Engineer: The target is ATP synthase subunit F from Candidatus Bathyarchaeota: MIGYVIGDGDMVTGFRLVGVDGVEVASVDEAKQALDKALALSDVGIIVISQAYSTDPAIRDQIDKVRQERITPLIVELPGSRGQSKYIPISSTISKILGIKI

The starting design is an antibody Fv, numbered sequentially along each chain: VH: EVQLVESGGDLVKPGGSLKLSCAASGFTFSDYIMSWVRQTPDKRLEWVATINDDGDDTYYPDTVKGRFTISRDNAKNTLYLQMSSLKSEDTAMYYCTRSLLDSFFKLNAMAYWGQGTSVTVSS VL: NIMMTQSPSSLAVSAGEKVTMNCKSSQSPYIPFIGRYSLAWYQQKPGQSPKLLIYWASRRHSGVPDRFTGSGSGTDFTLTISSVQTEDLAVYYCHQVDEDLIQTFGGGTKLEIK

Modelled complex:
Amino acid sequence: MIGYVIGDGDMVTGFRLVGVDGVEVASVDEAKQALDKALALSDVGIIVISQAYSTDPAIRDQIDKVRQERITPLIVELPGSRGQSKYIPISSTISKILGIKI
Amino acid sequence: EVQLVESGGDLVKPGGSLKLSCAASGFTFSDYIMSWVRQTPDKRLEWVATINDDGDDTYYPDTVKGRFTISRDNAKNTLYLQMSSLKSEDTAMYYCTRSLLDSFFKLNAMAYWGQGTSVTVSS
Amino acid sequence: NIMMTQSPSSLAVSAGEKVTMNCKSSQSPYIPFIGRYSLAWYQQKPGQSPKLLIYWASRRHSGVPDRFTGSGSGTDFTLTISSVQTEDLAVYYCHQVDEDLIQTFGGGTKLEIK
């Protein structure tokens, strides 16, 4: 099982430092396409998505449906307006709940 | 078919030591988080120890920390519990458990339980 | 330390009746980053090892009959058996895992069938 990050450049870079790859997105439409792609992959166990996008009604409905219907992936929603250095403590918090080593 | 078979339970005097084993089969042992849970004579369940997939990380409640050591041998598909400085409060049925989901998920329910091995600590 | 309180400690009902039992935690098992409760329910029939019934507060484990329903939020959780069967004679335990992997079980609810 691998992770997948959907967010801005700071968020993607921050999670790559702990071995979680992702895609930088700049719009709700890009975030929705990235989410659809990640949900189609059978080996993705966790999706990390910025709340800048997860609050969109269509993305929200899809996240809620995934949580209701599927065991995997786990969907982690992170607050927006964070600098790159603020994601490093969050990555260590995620490793407490996942088998990702730093 | 997942199988977990505990062994090594015995009658021991206070202050003594004992090593429990759990033989695992029917799954890829190295993919799962393993735990020990005990059931005291009053039927209460108490978590005793948890170990991650490769054995690097171990977790204990304060009641057994420093006295008990969980370990695993992935080549032998075996989980262990080394118990020392045993007290009468350690009298219980000891269960080996496997996580529901693989080790990617640390926060996991215990889907498979062995039959247990009985430990009695009595003077 | 997390305290988990189950109520009632025991009850007896006739087959076909609805049963509700409760689990209250001193600390919510909610995991904010994944939007789930790390709370489970186990059934232990006489002379048997515990078996997983419910995980993530409300998801049935494979093979668990539909009459078992987990629900709740915050610190208050409920296991409901919609129509009790004679084979449901057991002790039921709730369980949580916190973010530091500390695990706590409730004291159990003993269900007897008249």

Where does it sit?

Analyst: The structures and binding changes here are computed predictions, not experimental observations. The Fv covers a hydrophobic patch formed by the target's Ile71 in a loop, Leu74 in a strand and Ile97 in a helix. VH CDR-H3 packs across it, while VL CDR-L1 and CDR-L2 also hydrogen-bond to the target backbone at Arg67, Gln68 and Arg70.

Engineer: What happens with VH Asp57Glu and VL Arg59Gln?

Analyst: Asp57, in CDR-H2, has no stable contact, and Arg59, in CDR-L2, bonds to the target's Gln68 backbone. The mutant is predicted to be beneficial and becomes the best design so far. Glu57 only grazes the target's Lys101, while Gln59 adds a bond to the Arg70 backbone and packs against Gln68, Glu69 and Ile71. A shorter, neutral amide may suit this helix end, though both substitutions could contribute.

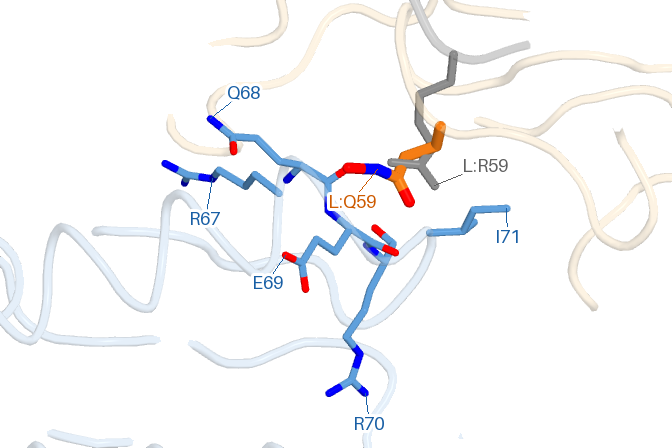
VL Arg59Gln beside target Arg67 to Ile71, with the old side chain gray, the new one orange and target residues blue. Only one of the repeated predictions is pictured each time, with dashes for its possible hydrogen bonds; the discussion ignores those that don't recur across predictions.

Engineer: And VH Asp102Val with VL Phe33Trp?

Analyst: Asp102, in CDR-H3, brushes the target's Met1. Phe33, in CDR-L1, packs on its Ile88 and makes a backbone bond with Glu77. The prediction is strongly deleterious. No reliable pose emerges, so contacts cannot tell us whether lost charge or added bulk matters.

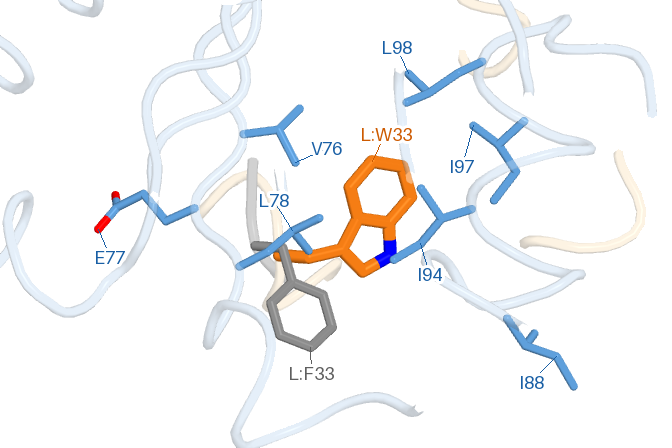
VL Phe33Trp near target Val76, Glu77, Leu78 and Ile88.

Engineer: What about VH Lys106Ser and VL Gly35Asn?

Analyst: Lys106 bonds to the target backbone at Ser95 and Ile97 and lies along Ile97 to Gly99, while Gly35 skims Arg67. This pair is predicted to be severely deleterious, leaving the placement uncertain. Serine may lack the reach to cap the target's helix, or CDR-L1 may need glycine's flexibility.

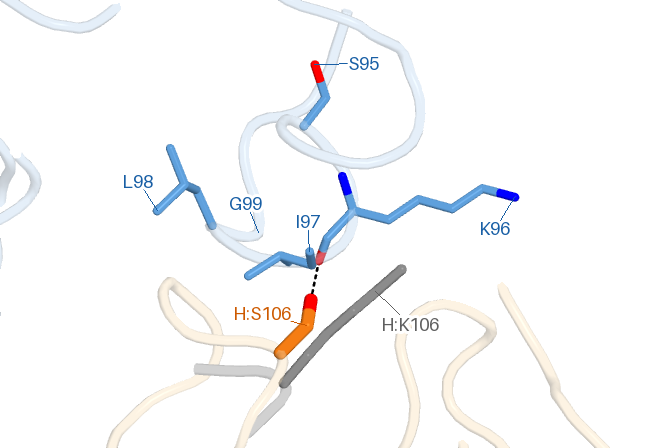
VH Lys106Ser beside target Ser95 to Gly99.

Engineer: How do VH Leu101Arg and VH Ser103Thr fare?

Analyst: Leu101 rests on the target's Ile71 and Thr72, and Ser103 hardly reaches Gly99. Together they are predicted to be deleterious. Thr103 packs on Met1, but Arg101 only grazes leucine's partners, and VH Phe104 loses Ile2, Gly45 and Leu98. A charge may fit poorly against Ile71, or threonine may shift the loop.

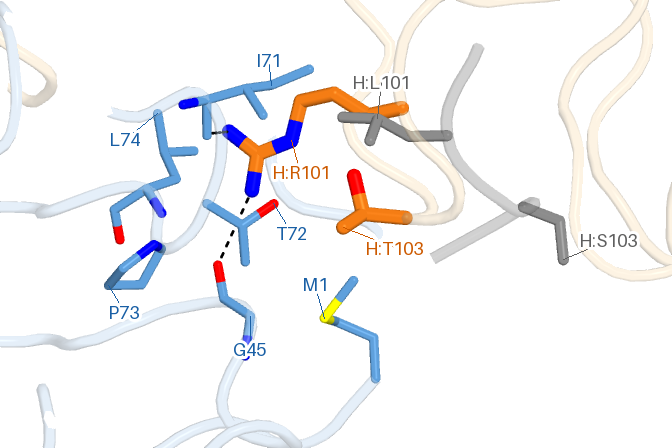
VH Leu101Arg and Ser103Thr near target Met1, Ile71 and Thr72.

Engineer: Suppose VH Ser103Ala accompanies VL Phe33Trp.

Analyst: Ser103 again brushes the target's Gly99, with Phe33 at Glu77 and Ile88. The predicted effect is neutral, so neither is kept. Ala103 sits much as serine does, and Trp33 packs on Leu78. Since tryptophan is tolerated here, VH Asp102Val is the likelier cause of the earlier predicted loss.

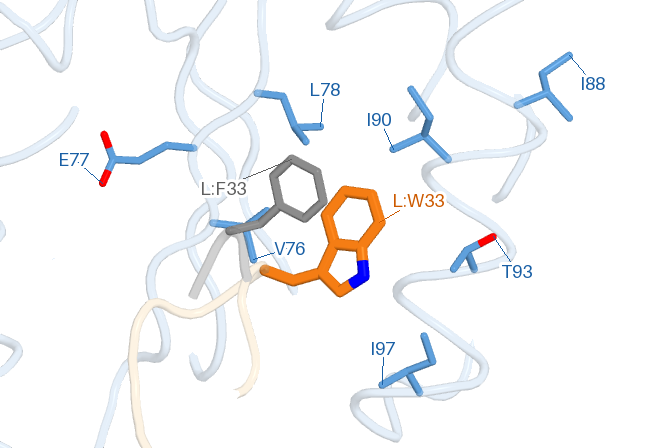
VL Phe33Trp near target Val76, Glu77, Leu78 and Ile88.

Engineer: What do VH Leu100Phe and VH Asp102Tyr do?

Analyst: Leu100 packs on the target's Ile71, and Asp102 lightly touches Met1. This mutant comes out as deleterious in the prediction. The new rings pack on those same residues, but VH Leu101 loses Thr72, Phe104 loses Leu98 and Phe105 loses Gly45. Despite gains elsewhere, the added bulk may displace CDR-H3.

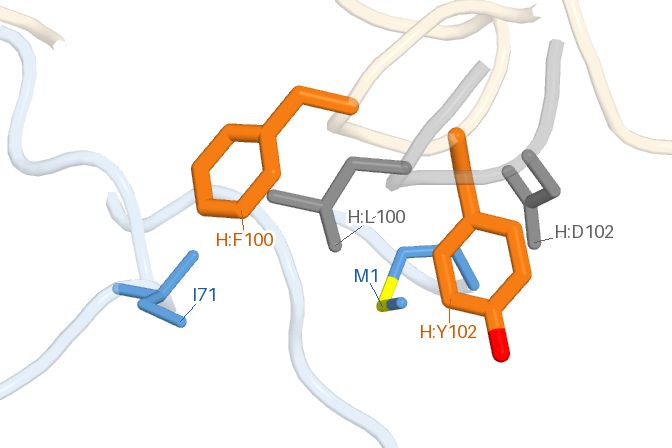
VH Leu100Phe and Asp102Tyr beside target Ile71 and Met1.

Engineer: And VL Tyr55Val with VL Glu99Asp?

Analyst: Tyr55, a framework residue, grazes the target's Ile71, while Glu99 in CDR-L3 forms a salt bridge with Lys96. The pair is predicted to be beneficial and is carried forward. Val55 packs on Ile71, and although Asp99 gives up the bridge, VH Lys106 gains Lys96 and VL Ile31 gains Ile97. Smaller side chains may let the surfaces settle closer.

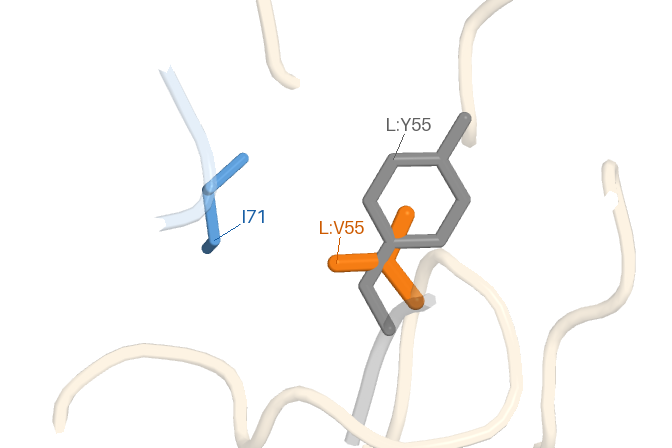
VL Tyr55Val beside target Ile71.

Engineer: What if we take VL Gln59Arg and VL Asp99Glu?

Analyst: Gln59 bonds to the target's Gln68 and Arg70 backbone, and Asp99 just reaches Lys96. Restoring the starting residues is predicted to be deleterious. Arg59 loses the Arg70 bond, Glu99 does not recover its salt bridge, and VH Lys106 leaves Lys96. That supports glutamine at 59 without isolating its effect.

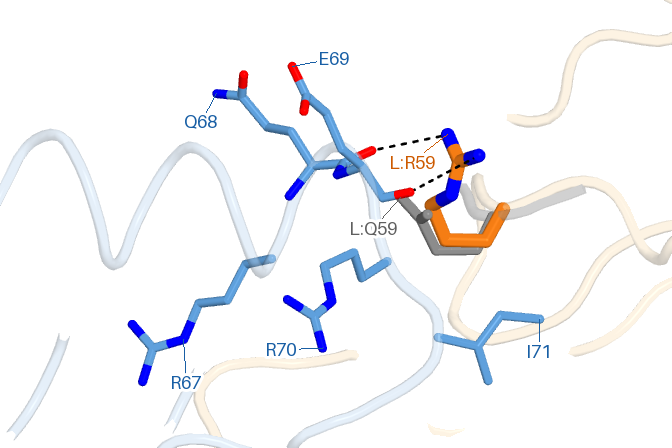
VL Gln59Arg beside target Arg67 to Ile71.

Engineer: How about VH Asp102Ile and VL Gln59Tyr?

Analyst: Asp102 now packs on the target's Met1 and bonds to its backbone, while Gln59 holds Gln68 and Arg70. A strongly deleterious effect is predicted, with no dependable pose. This echoes valine at 102, suggesting that branched hydrophobic residues fit badly there, but losing the glutamine could also be responsible.

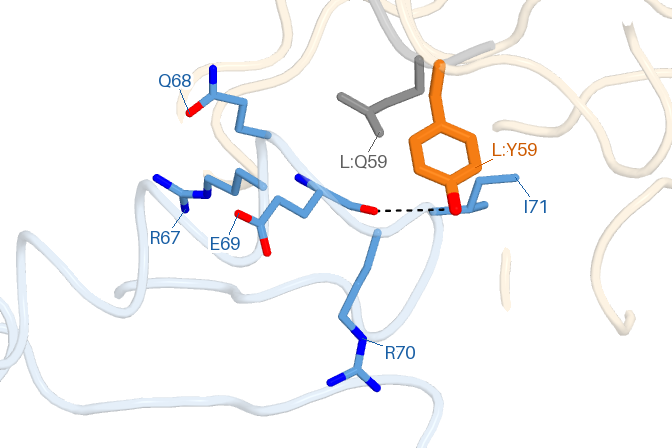
VL Gln59Tyr beside target Arg67 to Ile71.

Engineer: What does VL Phe33Leu do alone?

Analyst: Phe33's only steady contact at this point is its backbone bond with the target's Glu77. Leucine is predicted to be beneficial, giving a new best design so far. It packs against Val76, Thr93, Ile94 and Ile97, although VL Ile34 loses Val76 and Ile97. It probably fits between strand and helix better than a flat ring.

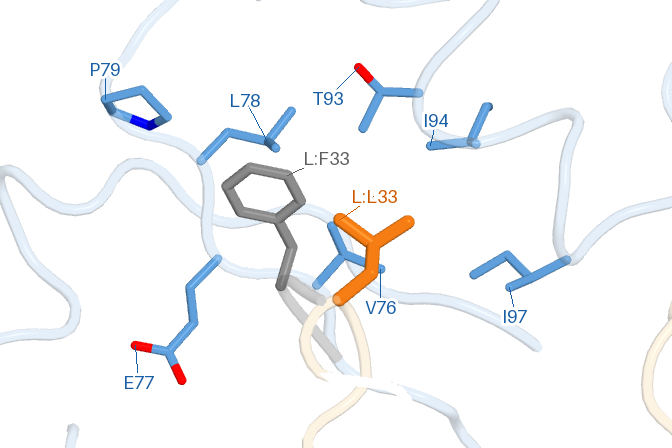
VL Phe33Leu among target Val76, Glu77, Thr93, Ile94 and Ile97.

Engineer: And VL Trp56Val?

Analyst: Trp56, in CDR-L2, covers the target's Ile71 and Leu74 and bonds to the Ile71 backbone. The substitution is predicted to be highly deleterious. Valine makes no lasting contact, and VH Asp102 and Phe104 lose their bonds to Met1 and Gly99. The indole's broad face and hydrogen-bond donor seem to steady the wider interface.

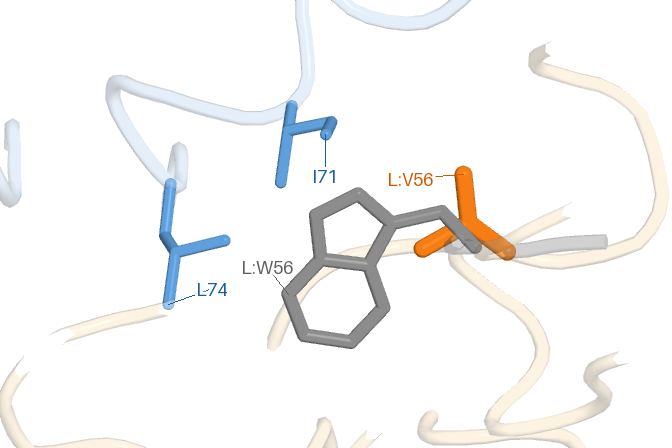
VL Trp56Val beside target Ile71 and Leu74.

Engineer: What about VL Ile34Trp?

Analyst: Ile34 packs on the target's Leu74 and bonds through its backbone to Arg67. Here the prediction is strongly deleterious. Trp34 keeps both and reaches Ile97, but VH Lys106 loses its bond to Ile97, VH Leu107 leaves that residue and VL Leu33 leaves Val76. The large ring probably crowds out its neighbours.

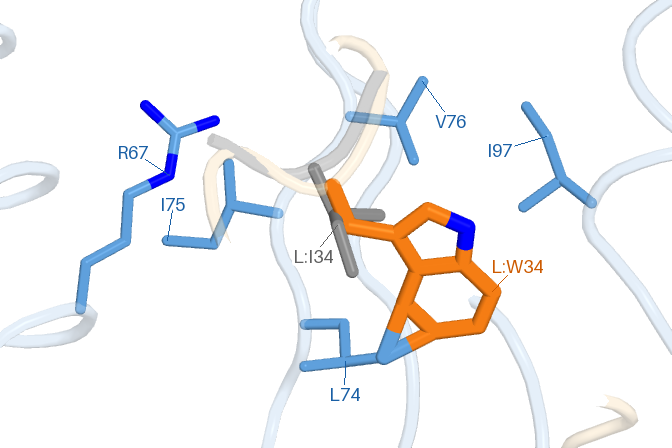
VL Ile34Trp near target Arg67, Leu74, Val76 and Ile97.

Engineer: How do VH Asp54Asn and VL Leu33Tyr compare?

Analyst: Asp54, in CDR-H2, forms a salt bridge with the target's Lys101, and Leu33 sits between strand and helix. They are predicted to be deleterious. Uncharged Asn54 loses its partner. Tyr33 gains bonds to Arg67 and Glu77 and packs on Ile88, but gives up Val76, Ile94 and Ile97. Either loss could account for the result.

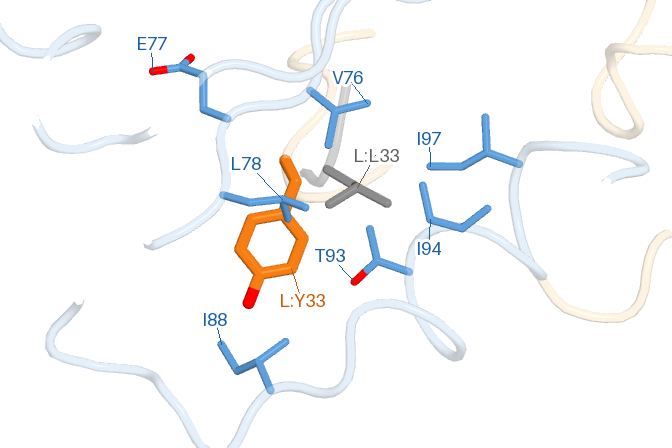
VL Leu33Tyr near target Val76, Glu77, Ile88, Ile94 and Ile97.

Engineer: And VH Asp102Glu with VH Phe105Ile?

Analyst: Asp102 holds the target's Met1, and Phe105 packs on Met1, Gly45 and Leu74. This mutant is predicted to be beneficial and becomes the best design so far. Glu102 keeps the charge without any steady contact, while Ile105 spans Leu74 and Ile97. Isoleucine may fit the patch better, but VH Phe104 also loses packing, so the contacts explain the gain only partly.

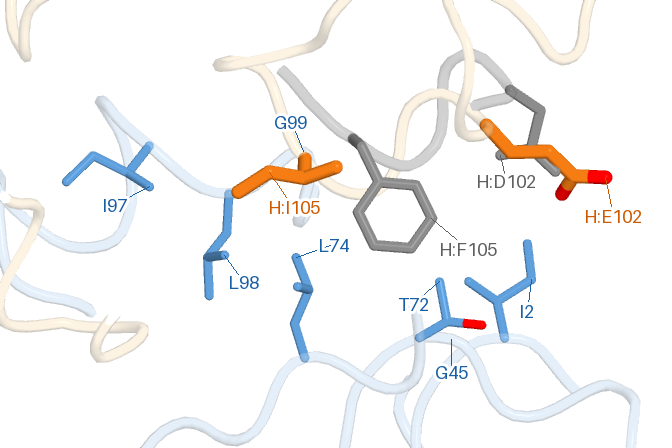
VH Phe105Ile and Asp102Glu near target Gly45, Leu74 and Ile97.

Engineer: What happens with VL Ile34Ala?

Analyst: Ile34's steady contact is now its backbone bond to the target's Arg67. Alanine is predicted to be deleterious. It keeps that bond and packs on Leu74, yet VL Leu33 loses Val76 and Ile94. Given the tryptophan result, a medium side chain may best position the loop.

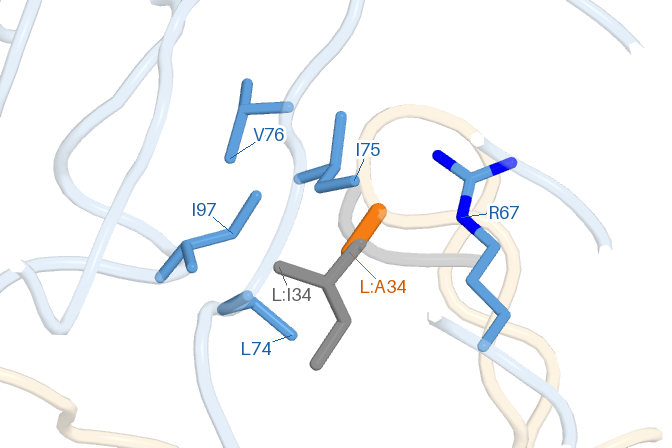
VL Ile34Ala near target Arg67, Leu74 and Val76.

Engineer: Which design is best overall?

Analyst: It carries VH Asp57Glu, Asp102Glu and Phe105Ile with VL Phe33Leu, Tyr55Val, Arg59Gln and Glu99Asp. It is predicted to bind far better than the start, with a confidently modelled interface: VH: EVQLVESGGDLVKPGGSLKLSCAASGFTFSDYIMSWVRQTPDKRLEWVATINDDGDETYYPDTVKGRFTISRDNAKNTLYLQMSSLKSEDTAMYYCTRSLLESFIKLNAMAYWGQGTSVTVSS VL: NIMMTQSPSSLAVSAGEKVTMNCKSSQSPYIPLIGRYSLAWYQQKPGQSPKLLIVWASQRHSGVPDRFTGSGSGTDFTLTISSVQTEDLAVYYCHQVDDDLIQTFGGGTKLEIK

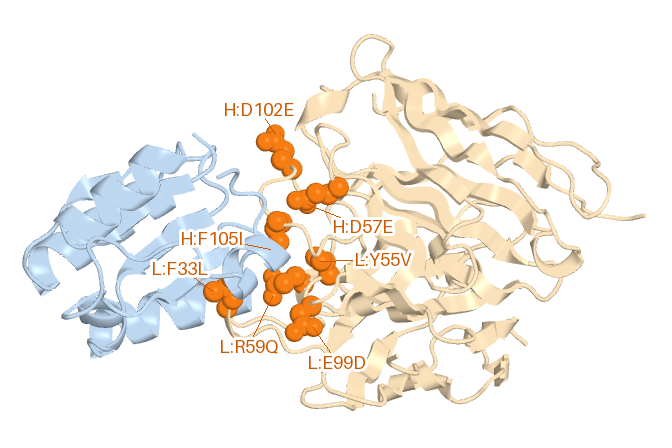
The final complex, with the target pale blue, the binder pale orange and side chains that differ from the start as orange spheres.

Engineer: So what does this target want from a binder?

Analyst: The predictions favor closely fitted hydrophobic packing on its Ile71, Leu74, Val76 and Ile97. Single substitutions give the clearest evidence: leucine at VL 33, isoleucine at VL 34 and tryptophan at VL 56. VH Leu101, Phe104, Ile105 and Leu107 and VL Val55 complete that surface, though their individual shares are less certain.

Around it, the predictions favor hydrogen bonds to the target backbone, from VL Arg36 and Gln59 along Arg67 to Arg70 and from VH Lys106 at Ser95 and Ile97. Acidic VH Asp54 and Asp56 meet the target's Lys101, and VL Asp100 meets its Lys96. Paired substitutions also suggest keeping VH 102 acidic rather than hydrophobic, and VH 101 uncharged. Avoid shrinking VL Trp56, making VL 34 much larger or smaller, or adding bulk that gains a contact by displacing its neighbours.